# Nanobody design against a MoaD/ThiS family protein

The target was a MoaD/ThiS family protein from Paenibacillaceae, possibly a single domain of it. The site lay mostly on loops, with a short stretch of strand, and mixed charged, polar and hydrophobic side chains.

Target sequence: MRIEASVPGLLTDCTGGRAKFPLEADTLREALDRMFSDYPLLKRHVYNENGEVRKHVLLCYNKDNIDWLDDLDIPLRPGDKLFVMQLVSGG

Starting nanobody (VHH) sequence: QVQLQESGGGLVQAGGSLRLSCAASGRTDSIGIMGWFRQAPGKEREFVAAIIWSSGTTKYVDSVKGRFTISRDNSKNTVYLEMNSLKPEDTAVYYCGAAPPDVEHPRYADEYAYWGQGTQVTVSS

Computed backbone of the complex, before any changes:
Amino acid sequence: MRIEASVPGLLTDCTGGRAKFPLEADTLREALDRMFSDYPLLKRHVYNENGEVRKHVLLCYNKDNIDWLDDLDIPLRPGDKLFVMQLVSGG
Amino acid sequence: QVQLQESGGGLVQAGGSLRLSCAASGRTDSIGIMGWFRQAPGKEREFVAAIIWSSGTTKYVDSVKGRFTISRDNSKNTVYLEMNSLKPEDTAVYYCGAAPPDVEHPRYADEYAYWGQGTQVTVSS
């Protein structure tokens, strides 16, 4: 299944200058594994050393925050989206 | 302000079960997320489980999946942690926490604005 991934403009240096790019995967887990294997600098911006999504980062599958999903072996469907956002906090 | 009161801790043999309760009072309409954390001596407070108050969506740390169940009763402003198949490594003080609805990462303890005083769970071999 081919899906589109997105990153904010500040992270395009981690993804070869592209804010949007395709991923070929059958499940959400495979898509995440492939994206971060292809772009290891992106992985460092998204995850801490314990493999947890950083507090200032939102990693979404469609409308779902991935940090709330217990099972990542979700079959992908046409039109599914995977995107990284940065949360702005004061101070 | 929100006050949280844990109960249900105790001493249990390995393989046994306990049910923890956390009753919330005060400005409970500001609660969006309730969570359970635990702290063993000499260790940092560790995430156990969380539940979104409005939807009932749950999250668990991997080490308790299949053994622990978080649930809520919104009419009583109470969250529960049902603990089954208990192991000695589950021994800790268990804390209930409450967080506002805009928290995206419930595993981080510093996202929780209110805490109970804790209830001891001891699992003997």

Numbering runs sequentially along each chain and follows no antibody scheme. All structures and binding changes were computed by a model rather than measured. Each round mutated the best design so far, called the reference, and was compared with it. The first reference was the starting nanobody, which the model could not place reliably on the target.

## Round 1: I52V, P106E, Y108D and D110A

For the variant carrying I52V, P106E, Y108D and D110A, predicted affinity fell relative to the reference. The mutations shortened a hydrophobic side chain in CDR2, replaced a proline and a tyrosine in CDR3 with acids, and removed an acid nearby. Neither design had a dependable pose, so contacts could not explain the loss.

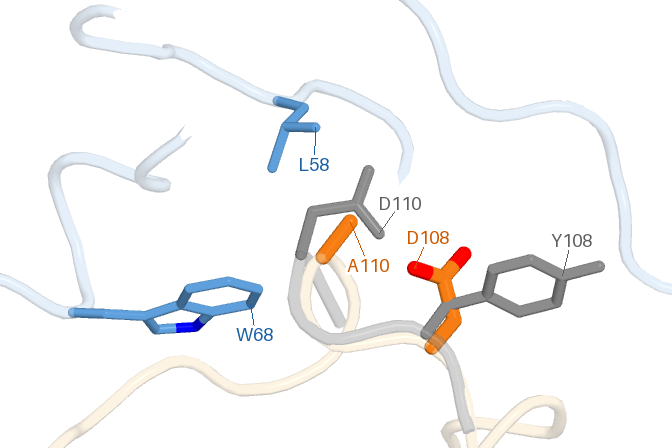
Y108D and D110A near target Leu58 and Trp68, with the old binder laid onto the new pose; close-ups show old side chains in gray, new ones in orange and target residues in blue. The close-ups each come from a single predicted structure, whose polar contacts are dashed; the text counts only contacts that most of the models share.

## Round 2: I52M

I52M was predicted to make the nanobody bind no differently. The flexible methionine in CDR2 rested against target Trp68, whereas the isoleucine had no reliable placement. Methionine generally suits aromatic surfaces, but this contact brought no advantage and the mutation was not kept.

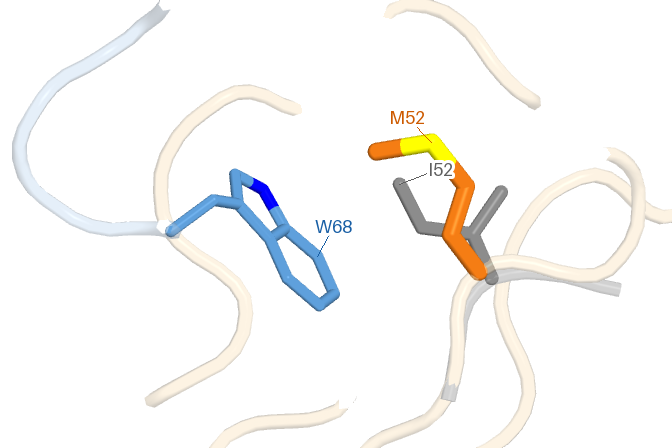
I52M beside target Trp68.

## Round 3: R107D and Y108R

Introduced into the reference, R107D and Y108R produced a loss in predicted binding. They reversed one CDR3 charge and put a positive one in place of the neighboring aromatic ring. With both poses uncertain, the loss could not be traced to a contact or to either mutation.

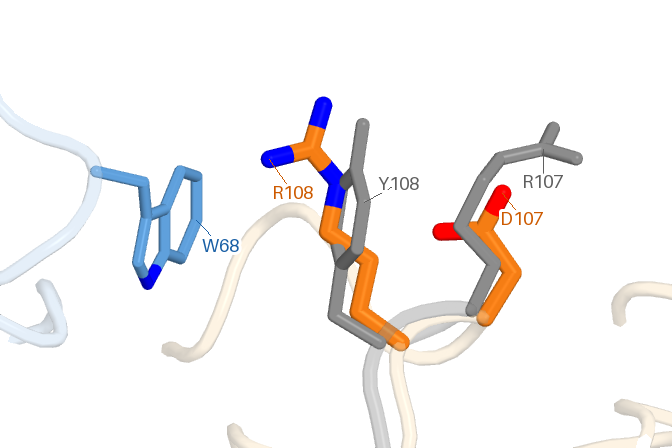
Y108R and R107D near target Trp68, with the old binder laid onto the new pose.

## Round 4: K59F and Y108D

The model's call on K59F with Y108D was worse binding. CDR2 exchanged a positive side chain for an aromatic one, while CDR3 exchanged an aromatic for an acid. Again there was no trustworthy interface to interpret.

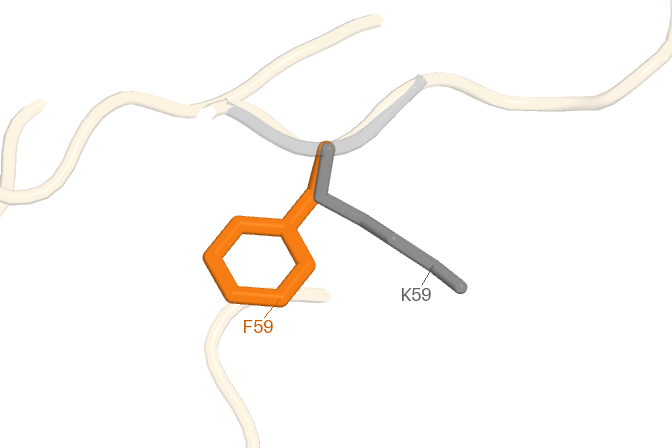
K59F with the old binder laid onto the new pose and no target residue close enough to draw.

## Round 5: I33T and Y108E

With I33T and Y108E, computed affinity dropped below that of the reference. CDR1 became more polar and CDR3 more acidic, and the binding mode remained unresolved. Every losing variant so far had given up binder Tyr108, which hinted at its value, although it had never been mutated alone. The starting design remained the reference.

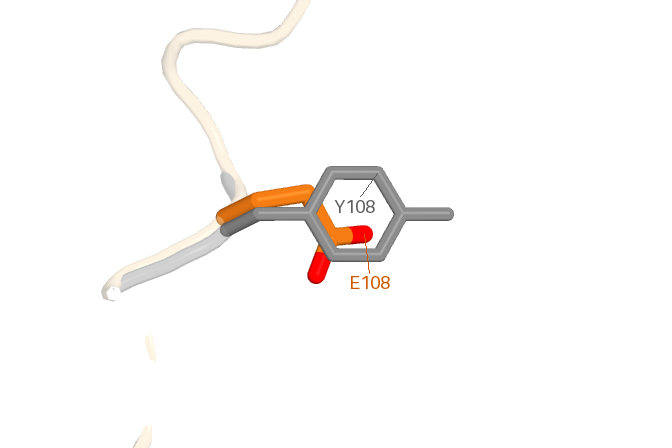
Y108E with the old binder laid onto the new pose and no target residue within drawing distance.

## Round 6: I52K and K59R

I52K and K59R made the nanobody bind better in the model, and the variant became the reference. It adopted a defined pose in which both new CDR2 side chains lay against target Trp68. Binder Arg59 also hydrogen-bonded to the backbone of target Asp67 and leaned on target Asp70, forming a salt bridge with it.

Long, basic side chains plausibly suited this patch because their hydrocarbon stems could cover the indole ring while their charges complemented the surrounding acids. The mutations arrived together, so neither could be credited alone.

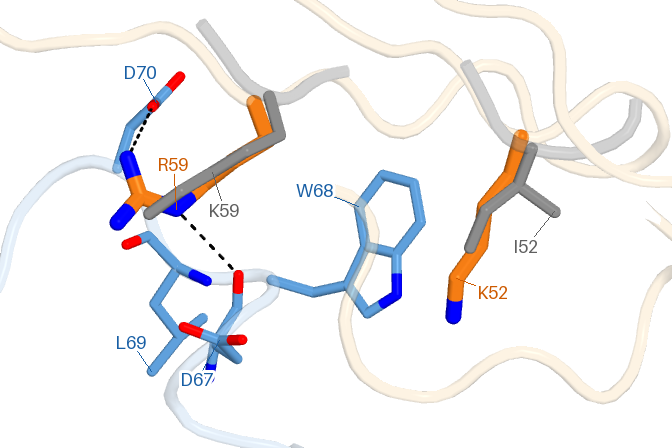
K59R and I52K with target Asp67, Trp68, Leu69 and Asp70.

## Round 7: K52H and Y108E

Placed in the reference, K52H and Y108E caused a large loss in modelled binding. Binder Lys52 had rested on target Trp68. Binder Tyr108 had lain along target Lys55 and hydrogen-bonded to target Asn48 and the Val53 backbone. The variant could no longer be positioned with confidence. Glutamate lacks tyrosine's ring and hydroxyl donor, a likely handicap, but the histidine may also have contributed.

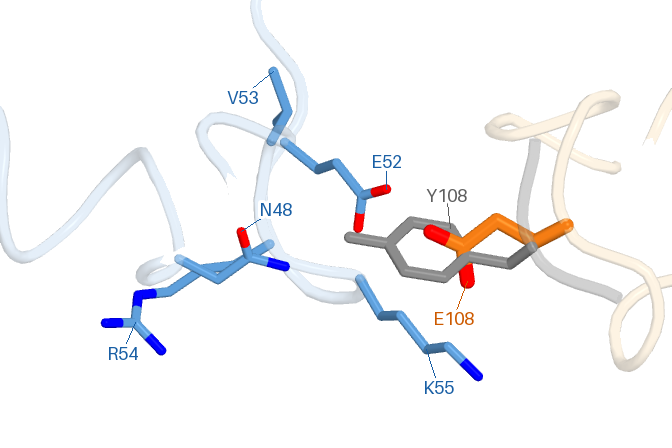
Y108E with target Asn48, Glu52, Val53, Arg54 and Lys55.

## Round 8: R59L and H105I

For R59L with H105I, the computed verdict was far worse binding. Binder His105 in CDR3 had nestled among target Val53, Lys55 and Asp67, hydrogen-bonding to that aspartate and to the backbone of target Arg54 and Val57. Binder Arg59 had tied CDR2 to target Asp67, Trp68 and Asp70.

Leucine and isoleucine side chains can form neither hydrogen bonds nor salt bridges, which probably explained why the defined pose disappeared. Their separate costs were unknown.

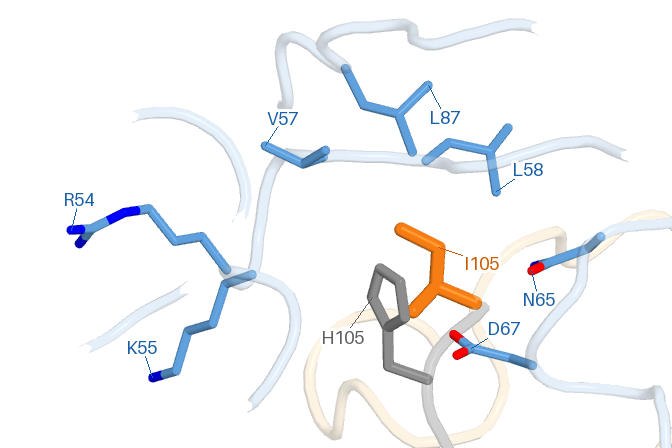
H105I with target Arg54, Lys55, Val57, Leu58, Asn65, Asp67 and Leu87.

## Round 9: T58R and P106Y

For the T58R and P106Y variant, predicted affinity declined from that of the reference. Binder Thr58 in CDR2 had only grazed target Trp68 and Asp70, while binder Pro106 in CDR3 had sat against the tryptophan. The variant had no reliable pose. Replacing a compact, rigid proline with tyrosine may have disturbed the loop, though this round did not isolate that effect.

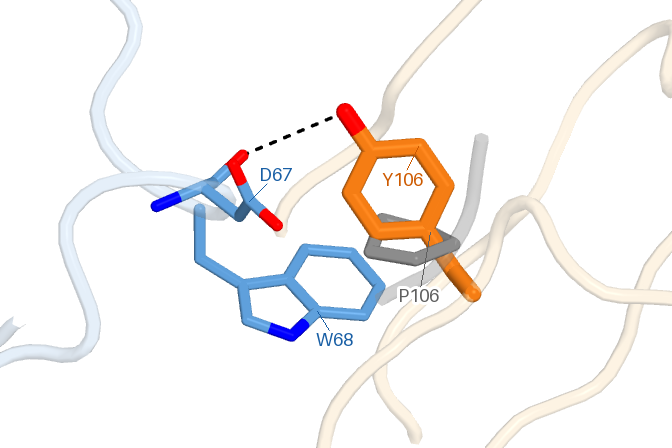
P106Y with target Asp67 and Trp68.

## Round 10: E111Q

E111Q left the nanobody's predicted binding about the same and was not carried forward. Binder Glu111 in CDR3 had formed a salt bridge with target Lys55, whereas the neutral glutamine made no lasting target contact. That charge pair appeared dispensable, perhaps because water competes well for charged groups at a protein surface.

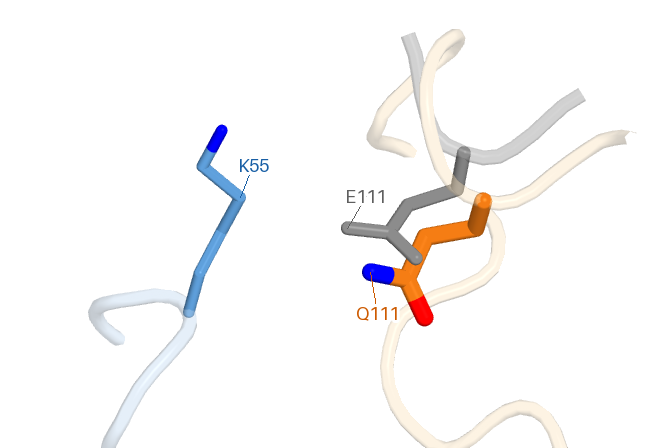
E111Q with target Lys55.

## Round 11: I33V and R107Y

Added to the reference, I33V and R107Y produced a gain in computed binding, and both were kept. In CDR1, the smaller Val33 preserved the contact with target Trp68. In CDR3, Arg107 had touched target Glu52 and formed a salt bridge with target Asp67. The tyrosine lay against both acids and hydrogen-bonded to target Asp67 and the Val53 backbone.

Elsewhere, binder Arg59 moved against target Asp67, switching its salt bridge there from Asp70, and binder His105 lost its packing against that same Asp67. The gain could have come from either mutation or from this wider rearrangement.

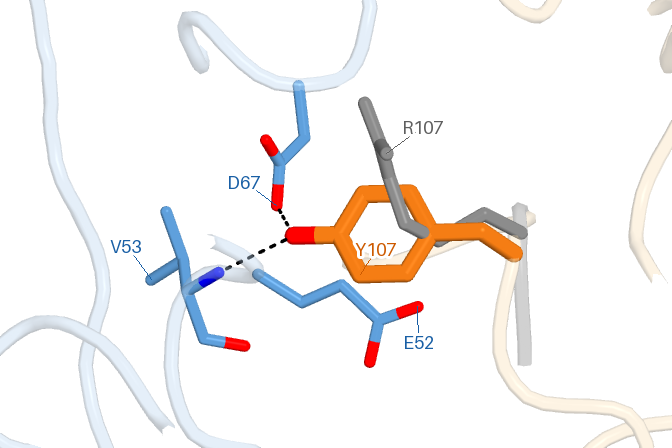
R107Y with target Glu52, Val53 and Asp67.

## Round 12: Y108E

On Y108E alone, the prediction was worse binding. The glutamate stayed against target Lys55 and gained a salt bridge to it. However, it lost the tyrosine's hydrogen bonds to target Asn48 and the Val53 backbone, and brought a negative charge close to target Glu52. Among other shifts, binder Arg59 gave up its salt bridge with target Asp67.

This round isolated the value of binder Tyr108. The new charge pair apparently could not make up for lost hydrogen bonds and a repulsive neighbor.

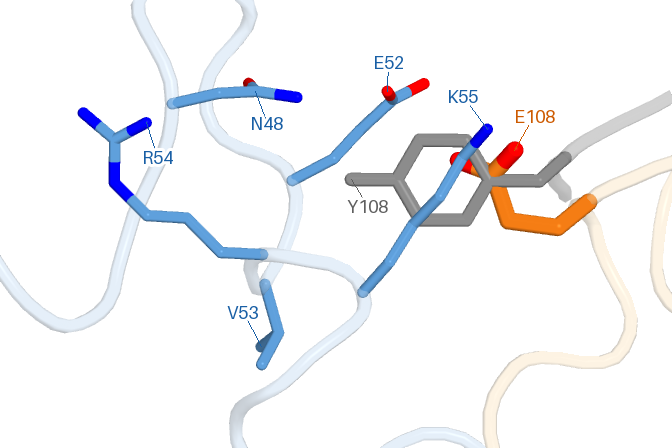
Y108E beside target Asn48, Glu52, Val53, Arg54 and Lys55.

## Round 13: I51Y

With I51Y, modelled affinity stayed level, and the reference was unchanged. Binder Ile51 in CDR2 had only brushed target Trp68, and the tyrosine found no consistent partner on the target. The larger ring seemed to add nothing at this marginal position.

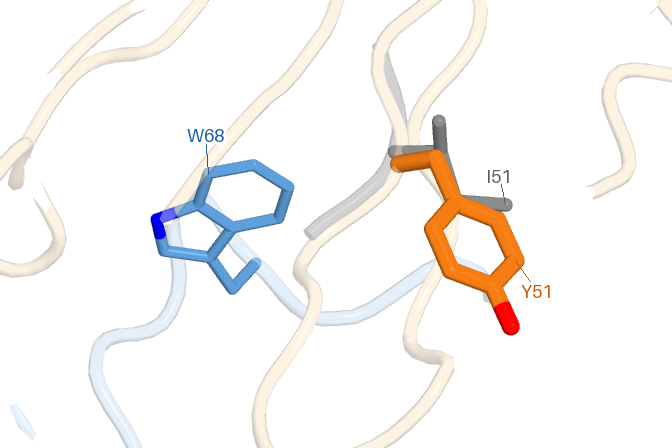
I51Y with target Trp68.

## Round 14: K52Y, R59T, Y107T and D110V

K52Y, R59T, Y107T and D110V were predicted to make the nanobody bind far worse. In CDR2, Lys52 and Arg59 had covered target Trp68, with the arginine also bonding to target Asp67. In CDR3, Tyr107 had engaged target Glu52, Val53 and Asp67, and Asp110 had formed a salt bridge with target Lys55.

No convincing pose survived. The short threonines probably lacked the reach of the residues they replaced, and valine could not pair with a charge, but the blame could not be divided among the mutations.

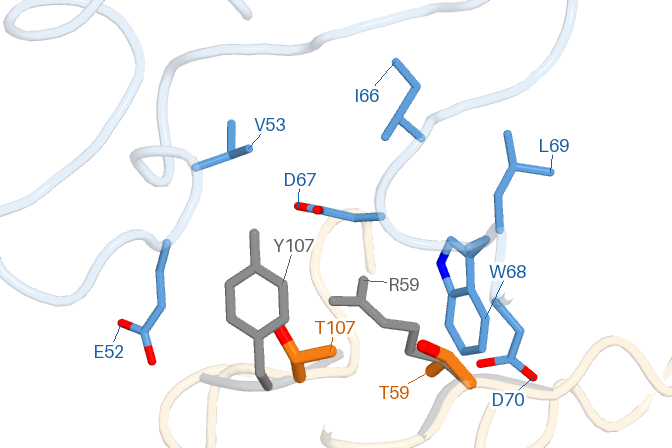
R59T and Y107T with target Glu52, Val53, Ile66, Asp67, Trp68, Leu69 and Asp70, the variant laid onto the earlier design's pose.

## Round 15: I51R

Introduced into the reference, I51R yielded a gain in predicted binding and was carried forward. Like the isoleucine before it, this CDR2 arginine only skimmed target Trp68, so the contacts did not explain the gain. Longer-range attraction to the target's acidic loop was one possibility, consistent with the lack of benefit from a neutral tyrosine here.

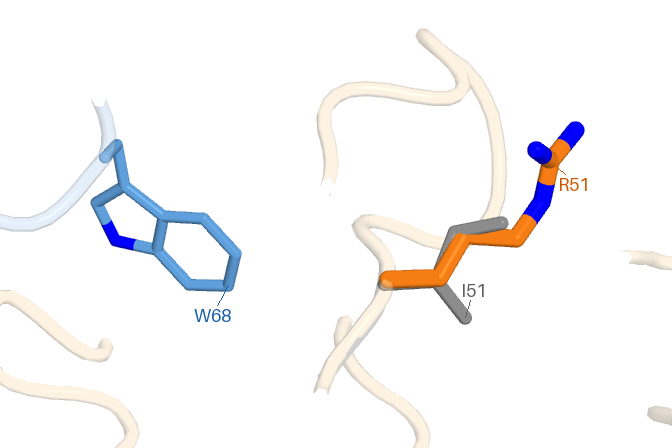
I51R with target Trp68.

## Round 16: T58N and E104S

The computed call for T58N with E104S was worse binding. Binder Glu104 in CDR3 had rested on target Leu58 and hydrogen-bonded to target Asn65 through both backbone and side chain. The shorter serine kept only the backbone bond.

Binder Asn58 gained a backbone hydrogen bond to target Asp70, but binder Tyr60 and Lys65 lost their hydrogen bonds to that residue. Either the reduced CDR3 contact or this reshuffling could have caused the loss.

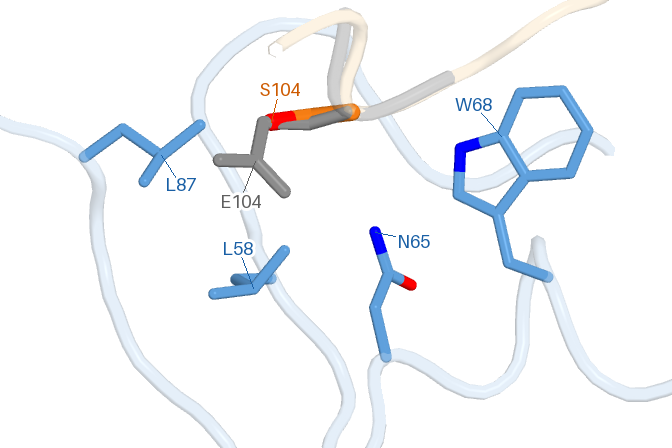
E104S with target Leu58, Asn65, Trp68 and Leu87.

## Round 17: S55D, T57R, T58R and E104H

For the variant with S55D, T57R, T58R and E104H, predicted affinity rose, making it the reference. In CDR2, Arg57 kept the threonine's contact with target Trp68 and added a salt bridge to target Asp64. In CDR3, His104 retained the contact with target Leu58 and the backbone bond to target Asn65. It lost the glutamate's side-chain hydrogen bond but reached target Leu87.

Binder position 55 still had no stable target contact, and binder position 58 still only grazed target Trp68 and Asp70. The new salt bridge and broader leucine coverage were plausible sources of the gain, though neither was tested alone.

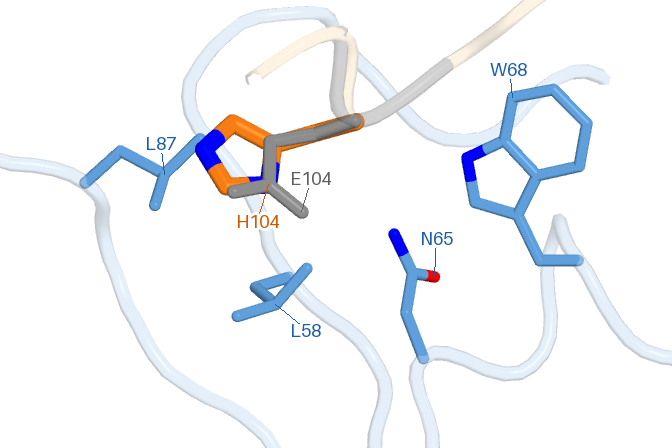
E104H with target Leu58, Asn65, Trp68 and Leu87.

## Round 18: Y107N

Y107N made no appreciable difference to modelled binding and was not adopted. The asparagine only lightly touched target Glu52 and Asp67, and lost the tyrosine's hydrogen bonds. Meanwhile, binder His105 gained a hydrogen bond to the backbone of target Lys55, and binder Pro106 settled against target Asp67. Either these neighbors compensated, or the tyrosine mattered less than its contacts suggested.

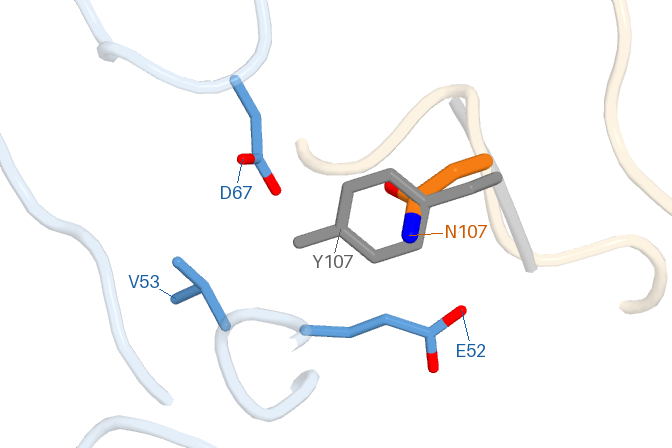
Y107N with target Glu52, Val53 and Asp67.

## The design with I33V, I51R, I52K, S55D, T57R, T58R, K59R, E104H and R107Y

The best design overall came from round 17 and included the mutations kept in rounds 6, 11 and 15. Its predicted binding was far better than that of the start, and its modelled interface was moderately confident.

Final sequence: QVQLQESGGGLVQAGGSLRLSCAASGRTDSIGVMGWFRQAPGKEREFVAARKWSDGRRRYVDSVKGRFTISRDNSKNTVYLEMNSLKPEDTAVYYCGAAPPDVHHPYYADEYAYWGQGTQVTVSS

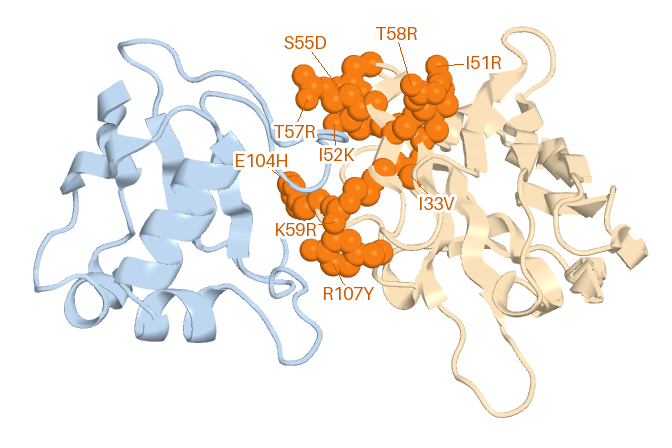
The whole final complex, with the target in pale blue, the binder in pale orange and side chains that differ from the start as orange spheres.

## What the predictions favored

Around target Trp68, the predictions favored nonpolar contact backed by positive charge. Binder Val33, Ala50 and Pro106 supplied compact hydrophobic surfaces, while Lys52, Arg57 and Arg59 laid long, basic side chains against the tryptophan. Those arginines also paired with target Asp64 and Asp67, respectively. Arginine helped at binder position 51 too, despite minimal contact.

In CDR3, the preferred side chains were mostly rings that combined packing with hydrogen bonding. Binder His104 covered target Leu58 and Leu87, and binder His105 bonded to the target's backbone and Asp67. Binder Tyr108, the best-supported choice, linked target Asn48, Val53 and Lys55, while binder Asp110 offered that lysine an opposite charge. There was more freedom at binder positions 107 and 111, which tolerated asparagine and glutamine, respectively.

The clearest thing to avoid was an acid at binder position 108, close to target Glu52. The predictions also disfavored variants with uncharged residues at binder position 59, or without binder His105, Pro106 or Asp110, although those warnings rested on combined mutations.